Scientist: The target is a DUF1830 domain-containing protein from Hyellaceae: MSAAPPIPQATSAILCHYDNSTPTKQLVRLVNSDRSSWEKTLFPEQKISFPEIPEGRLEIYLERKGKRVLEKVVYCYALKASN

The starting nanobody is: EVQLLESGGGLVQPGGSLRLSCAASGRTFGIRQMAWFRQAPGKERELVSEIFGSGRTNYADSVKGRFTISRDNSKNTLYLQMNSLKPEDTAVYYCNAYQFVDDEPSDYWGQGTLVTVSS

Predicted structure:
């Protein structure tokens, strides 16, 4: 058993980057620990950065016929800033 | 909260230039990036350009090579230099600041400044 997570030591936030490289608005929703944390609309070509634990995930929705449709999920560890 | 005030819009002929300014005030800590958006009548608001705290920039394809975003950190002021203006650039231009504080994003918007490109 390693030093117990001081519960806090178990995860550290990383700086994540995501861009909407599509021609369509996306609703991005962060989910962490089975709870939605926040949502933000990303316009075409818009980028954002945010701190989040690697186990968090970003859900990407598109609007179709007035409804949100989940298009994909990206884990935050895959969004870590390269620089 | 953050307050944003745009200025510099006006009427200009095709091929002309304008420089927009956006003064940011209030609780500006935690702003991660600032941007210019525009909205033409009957169209959805679209990103024009953005600049991150690092100084990196991003431009919509429609304005690359003609527009330049910059920021004066000492004055908390964002600029957009617009050259080679076209009638298609006619729109209300909005300043935007993206702030991430307390694990939550917030967007702040100015009231906009009108740019009209017309002979």
């Amino acid at each position: 058993m390693s030093a117990a997570p001081p519960i806090p030591q178990a995860t550290s936030a990383i700086l994540c980057h995501y861009d909407n490289s599509t021609p369509t608005k996306q609703l991005v929703r962060l989910v962490n620990s089975d709870r939605s944390s926040w949502e933000k609309t990303l316009f075409p070509e818009q980028k954002i950065s945010f701190p989040e634990i690697p186990e968090g995930r970003l859900e990407i929705y598109l609007e179709r016929k007035g409804k949100r449709v989940l298009e994909k999920v990206v884990y935050c560890y895959a969004l870590k800033a390269s620089n | 909260e953050v307050q944003l005030l745009e200025s510099g819009g006006g009427l200009v002929q095709p091929g002309g230039s304008l420089r927009l300014s956006c003064a940011a005030s209030g609780r500006t800590f935690g702003i991660r990036q600032m941007a210019w958006f525009r909205q033409a009548p009957g169209k959805e608001r679209e990103l024009v350009s953005e600049i991150f705290g690092s100084g990196r920039t991003n431009y919509a394809d429609s304005v690359k090579g003609r527009f330049t975003i910059s920021r004066d950190n000492s004055k908390n002021t964002l600029y957009l230099q617009m050259n080679s203006l076209k009638p298609e650039d006619t729109a209300v231009y909005y300043c935007n600041a993206y702030q991430f504080v307390d694990d939550e994003p917030s967007d702040y918007w100015g009231q906009g400044t009108l740019v009209t490109v017309s002979s």

Colleague: All structures and binding effects here are computed from models, not measured.

Scientist: Numbering sequentially along each chain, does the variant taking the binder's aspartate 103 to glutamate retain less affinity than the starting design?

Colleague: No, its predicted affinity is about the same, so the start remains the parent. This CDR3 mutation lengthens the side chain and keeps its charge. Neither version docks reliably enough to compare contacts.

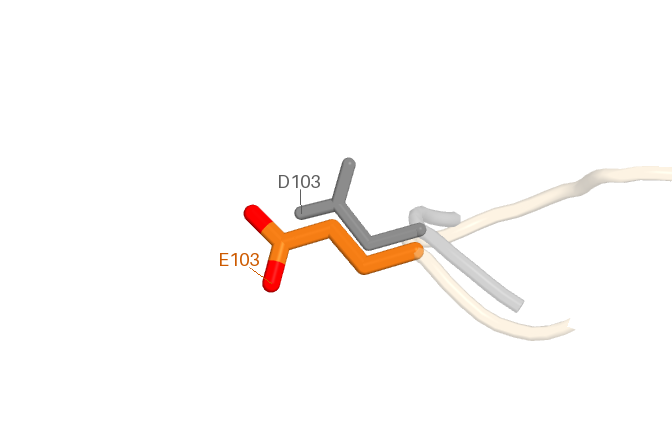
Aspartate 103 to glutamate, with the old side chain gray and the new orange; target residues, blue elsewhere, are too distant to appear. These views use one predicted model apiece and draw its polar contacts as dashes; the text goes by what most predictions agree on, which may be fewer bonds.

Scientist: Can glutamate 50 to glutamine, tyrosine 98 to methionine and glutamate 104 to proline together be regarded as beneficial?

Colleague: No, they are predicted to be detrimental, and the parent stays. The binder loses a charge in CDR2, plus a ring and another charge in CDR3. Without a dependable pose, no single mutation can be blamed.

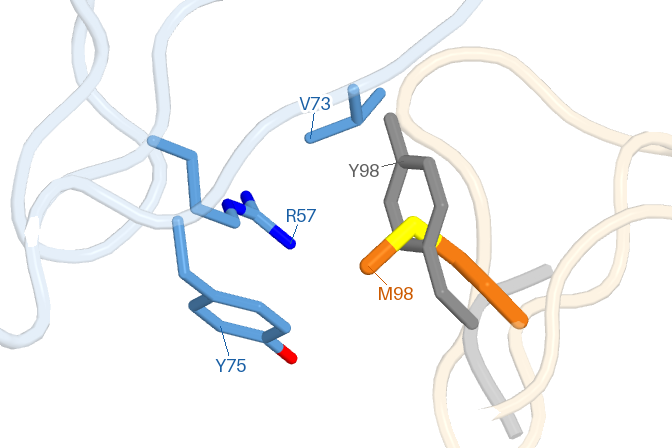
Tyrosine 98 to methionine near target Arg57, Val73 and Tyr75, with the old binder overlaid on the new pose.

Scientist: True or false: aspartate 107 to lysine, in CDR3, makes a weaker binder.

Colleague: True, predicted binding weakens, so it is dropped. The charge reversal may be responsible, but neither model settles on a binding site.

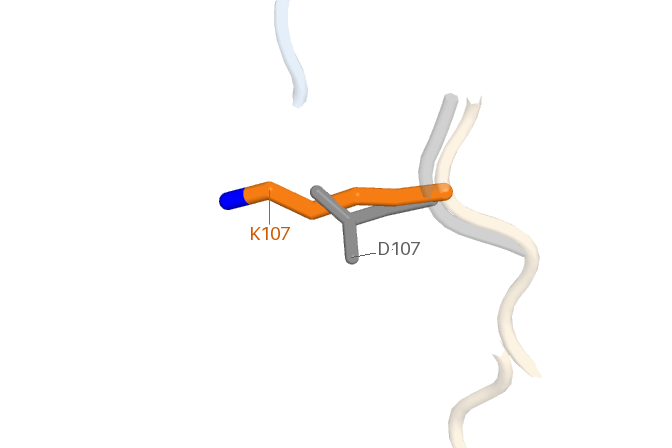
Aspartate 107 to lysine, with the old binder overlaid on the new pose and no target residue nearby.

Scientist: Does the aspartate 107 to tryptophan variant retain less affinity than the parent?

Colleague: Yes, it is predicted to retain less, and aspartate stays. Docking remains uncertain, but losses with both a cation and a large aromatic suggest that the small acid is useful.

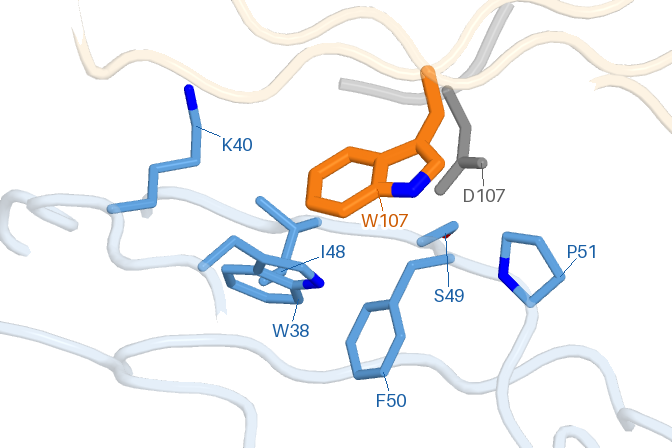
Aspartate 107 to tryptophan near target Trp38, Lys40 and Phe50, with the old binder overlaid on the new pose.

Scientist: Is phenylalanine 100 to proline, also in CDR3, beneficial for engaging the target?

Colleague: Yes, it is predicted to help, and this becomes the parent. A credible pose emerges, with the binder's Pro100 against the target's Trp38. Proline restricts the backbone and sits well on aromatic faces, either of which might help the loop settle.

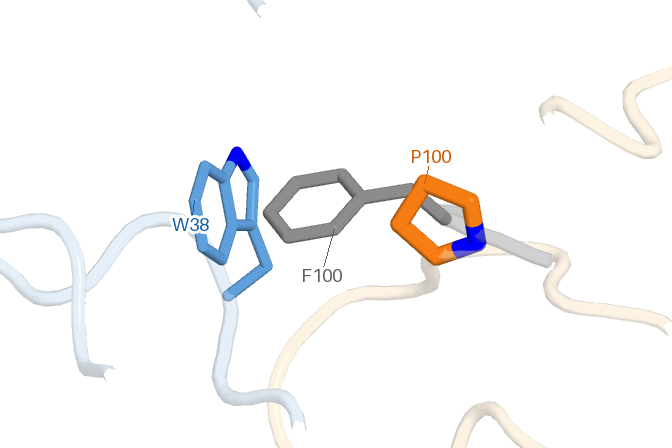
Phenylalanine 100 to proline beside target Trp38, with the old binder overlaid on the new pose.

Scientist: True or false: tyrosine 98 to isoleucine weakens binding.

Colleague: True, modelled binding becomes much weaker, so the parent stands. Its Tyr98 lies against the target's Lys40 and Ile48, while the variant has no clear placement. The shorter isoleucine may fail to fill that space in this arrangement.

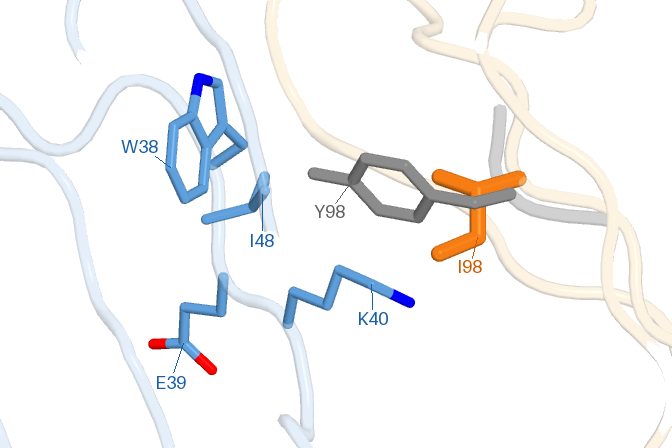
Tyrosine 98 to isoleucine, superimposed on the parent's pose near target Lys40 and Ile48.

Scientist: With glutamate 50 to leucine, tyrosine 98 to arginine and serine 106 to isoleucine, does the binder retain less affinity?

Colleague: Yes, far less by prediction, and none is kept. In the parent, Glu50 hydrogen-bonds to the target's Gln46 and Lys47 backbone, while CDR3's Ser106 only grazes target Glu39. The variant no longer docks convincingly. Leucine cannot make those bonds, and arginine could repel target Lys40, but the effects cannot be separated.

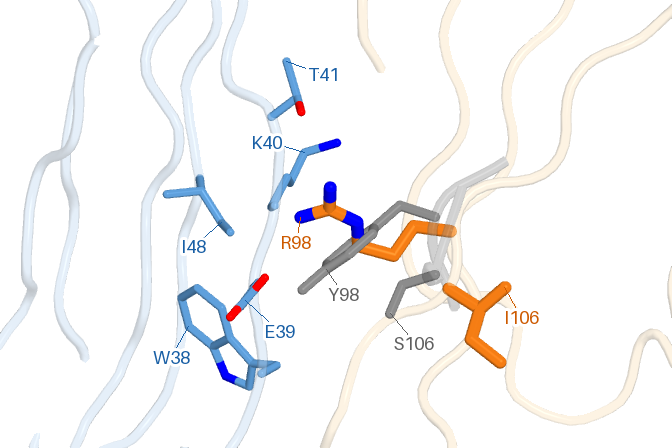
Tyrosine 98 to arginine and serine 106 to isoleucine, superimposed on the parent's pose near target Glu39, Lys40 and Ile48.

Scientist: Can phenylalanine 52 to glycine, in CDR2, be regarded as beneficial?

Colleague: No, its computed effect is detrimental, so phenylalanine stays. The ring rests on the target's Lys47 and Ile48, and without it the pose becomes uncertain. Glycine probably sacrifices that hydrophobic contact and loosens the loop.

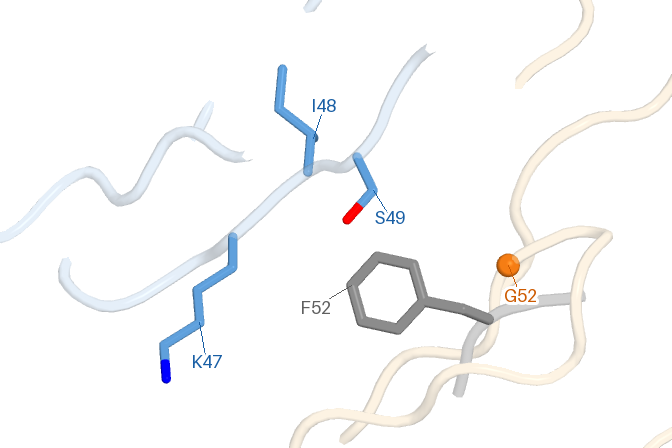
Phenylalanine 52 to glycine beside target Lys47, Ile48 and Ser49.

Scientist: True or false: glutamine 33 to tyrosine, in CDR1, makes a weaker binder.

Colleague: True, much weaker in the prediction, and it is discarded. The binder's Gln33 hydrogen-bonds to the backbone of target Lys47, within a strand. Tyrosine gives no trustworthy pose, perhaps because its bulky ring cannot reproduce the flexible amide's geometry.

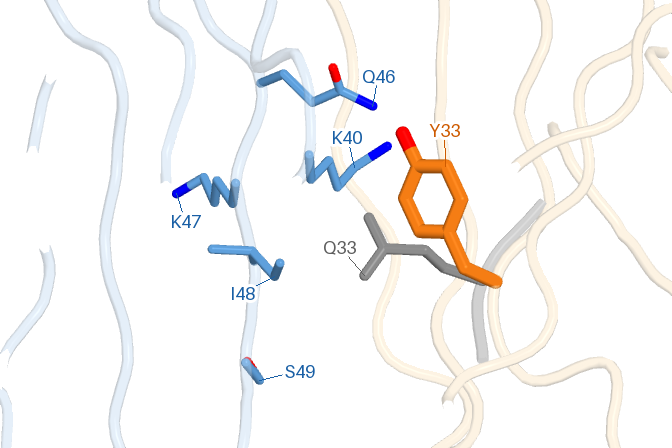
Glutamine 33 to tyrosine, superimposed on the parent's pose near target Lys47, Ile48 and Ser49.

Scientist: Does the proline 105 to leucine variant retain less affinity than the parent?

Colleague: Yes, it is expected to retain less, so proline stays. This CDR3 residue has no consistent target contact in the parent, so contacts don't explain why the variant loses its defined pose. Proline may support the loop's shape.

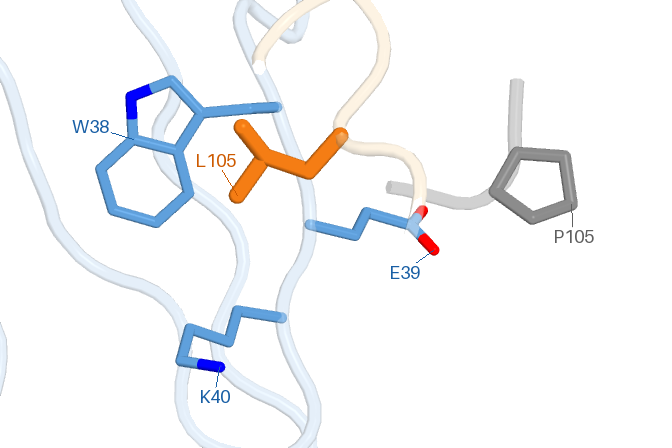
Proline 105 to leucine, superimposed on the parent's pose near target Trp38, Glu39 and Lys40.

Scientist: Is proline 100 to valine beneficial for engagement?

Colleague: No, it is predicted to be strongly detrimental, and the parent is unchanged. Proline's contact with target Trp38 gives way to uncertain docking. Valine is similarly small and nonpolar, which suggests that proline's ring or backbone constraint matters in this parent.

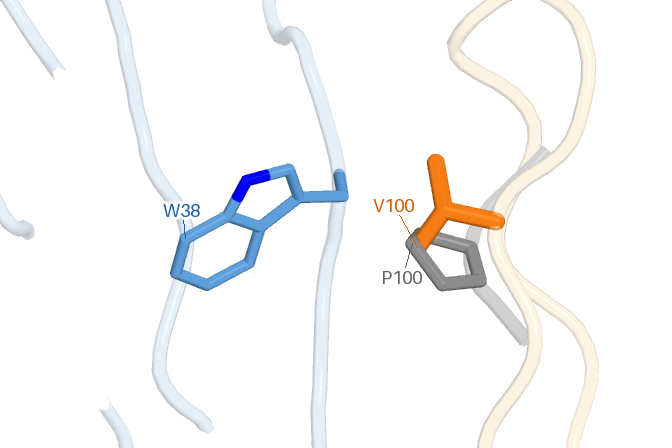
Proline 100 to valine, superimposed on the parent's pose beside target Trp38.

Scientist: True or false: combining arginine 56 to serine, tyrosine 98 to isoleucine and proline 100 to phenylalanine weakens binding.

Colleague: False, predicted binding strengthens, and this is the new parent. The pose shifts. In CDR2, Arg56 only brushes target His17, and its serine replacement has no lasting contact. The binder's Ile98 touches target Lys40 but gives up Ile48, while residue 100 moves from target Trp38 to Phe50 and Pro51.

Elsewhere, the binder's Gln33 gains a hydrogen bond to the backbone of target Ser49. Target Trp38 now meets the binder's Pro105 and forms a hydrogen bond with the binder's Asp103 backbone. In exchange, the binder's Glu50 loses its bond to target Gln46, and its Phe52 leaves target Ile48.

Scientist: How does that fit the earlier variants at 98 and 100?

Colleague: Context seems to matter. Isoleucine hurts in the Pro100 parent, and proline beats phenylalanine alongside Tyr98. The shifted pose may offer the phenyl ring a better nonpolar surface, but credit belongs to the combination.

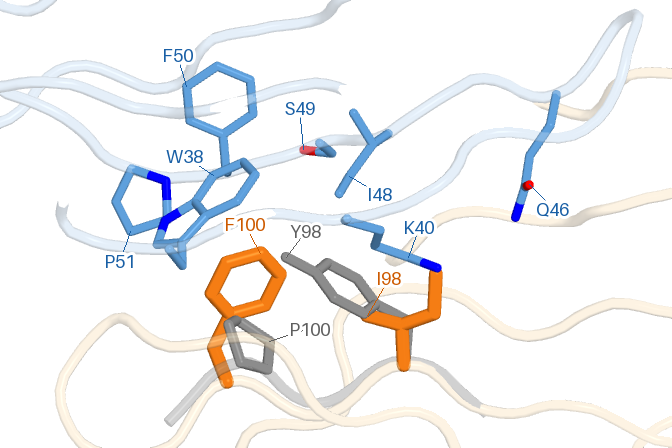
Tyrosine 98 to isoleucine and proline 100 to phenylalanine near target Trp38, Lys40, Phe50 and Pro51, with the old binder overlaid on the new pose.

Scientist: Does the aspartate 107 to glycine variant retain less affinity than this parent?

Colleague: Yes, predicted affinity falls sharply, so aspartate stays. The binder's Asp107 forms a salt bridge with target Lys40, whereas the glycine variant cannot be placed reliably. A need for negative charge would also fit the lysine and tryptophan results.

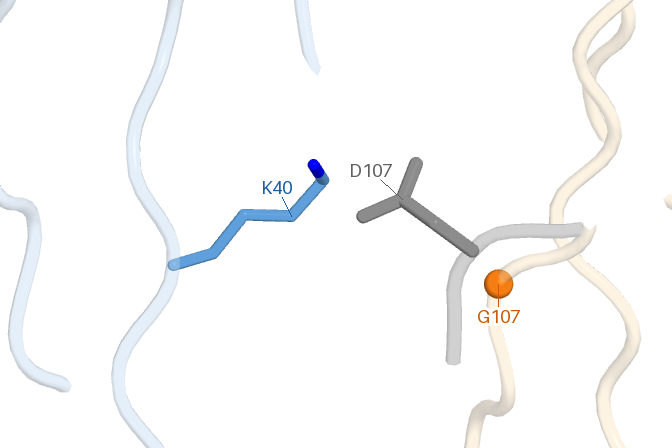
Aspartate 107 to glycine, superimposed on the parent's pose beside target Lys40.

Scientist: Can arginine 32 to asparagine, in CDR1, be regarded as beneficial?

Colleague: Yes, it improves modelled binding and is carried forward. Arginine leans on target Pro51, whereas asparagine hydrogen-bonds to the backbone of target Ser49. The binder's Phe52 also regains target Ile48. A short amide plausibly fits against this strand better than a long, charged side chain.

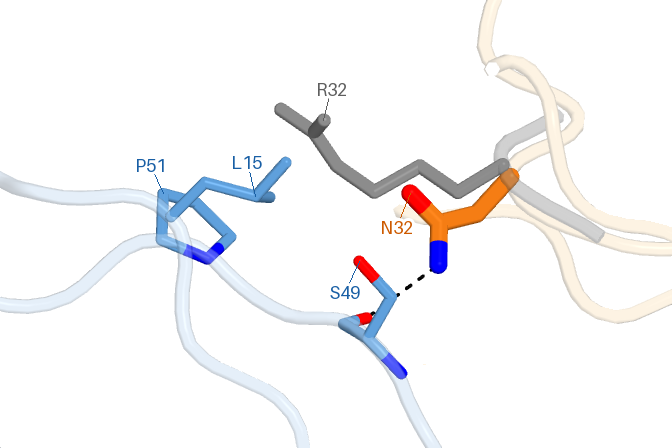
Arginine 32 to asparagine near target Leu15, Ser49 and Pro51.

Scientist: True or false: asparagine 58 to arginine, phenylalanine 100 to histidine and aspartate 107 to histidine together make a weaker binder.

Colleague: True, it is predicted to be far weaker, and the parent stands. There, CDR2's Asn58 hydrogen-bonds to the target's Glu45 backbone and touches its Lys47. The binder's Phe100 now nestles against target Trp38 and Phe50, and its Asp107 pairs with target Lys40. The variant has no dependable pose. Disrupted hydrogen bonding, aromatic packing or charge pairing could each contribute.

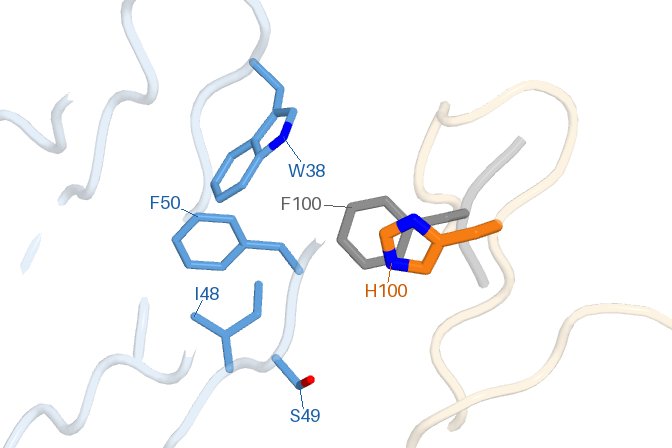
Phenylalanine 100 to histidine, superimposed on the parent's pose near target Trp38 and Phe50.

Scientist: Does the serine 106 to valine variant retain less affinity than the parent?

Colleague: No, it is predicted to hold more, and valine is kept. Neither residue touches the target consistently, so contacts don't explain the gain. Branched valine may steady CDR3 between the binder's Pro105 and Asp107.

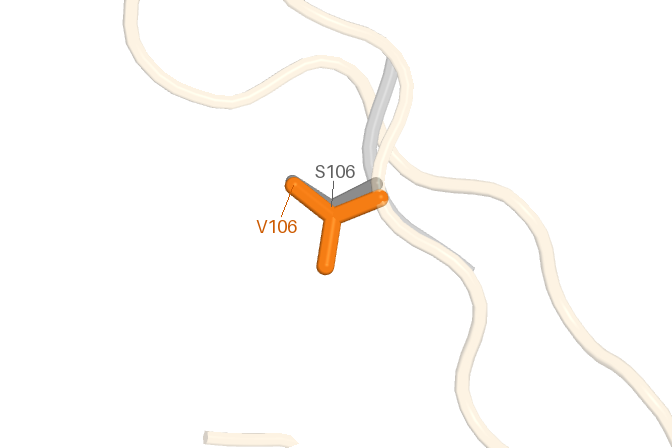
Serine 106 to valine, with no target residue close enough to show.

Scientist: Which design is best overall?

Colleague: That last variant, predicted to bind far better than the start, with a confidently modelled interface. It carries arginine 32 to asparagine, arginine 56 to serine, tyrosine 98 to isoleucine and serine 106 to valine. Position 100 is back to its original phenylalanine.

Its sequence is: EVQLLESGGGLVQPGGSLRLSCAASGRTFGINQMAWFRQAPGKERELVSEIFGSGSTNYADSVKGRFTISRDNSKNTLYLQMNSLKPEDTAVYYCNAIQFVDDEPVDYWGQGTLVTVSS

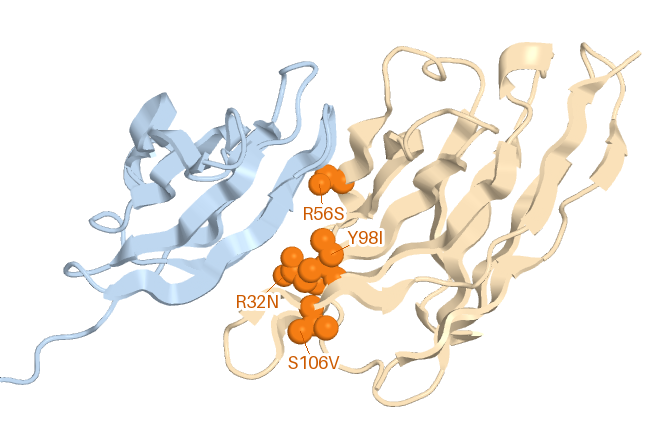
The final complex, with the target pale blue, the binder pale orange and side chains that differ from the start as orange spheres.

Scientist: So what does this target want from a binder?

Colleague: The predictions favor polar side chains that hydrogen-bond to the backbone of the target strand from Glu45 to Ser49. The binder supplies Asn32, Gln33, Glu50 and Asn58, with its Phe52 ring lying along the same strand.

In CDR3, they favor an acid at 107 for target Lys40, with nonpolar packing nearby: Ile98 on that lysine, Phe100 on target Trp38 and Phe50, and Pro105 on target Trp38 and Lys40. Valine is preferred to serine at 106, apparently indirectly. The binder's framework also takes part, though no variant tests it: Phe37 and Trp109 cover target Phe43, and Leu47 meets target Glu45 and Gln46.

The predictions argue against losing the acid at 107, stripping the ring from 52, putting tyrosine at 33 or swapping proline for leucine at 105. Positions 98 and 100 are best judged together, since their preferred side chains appear to change with the pose.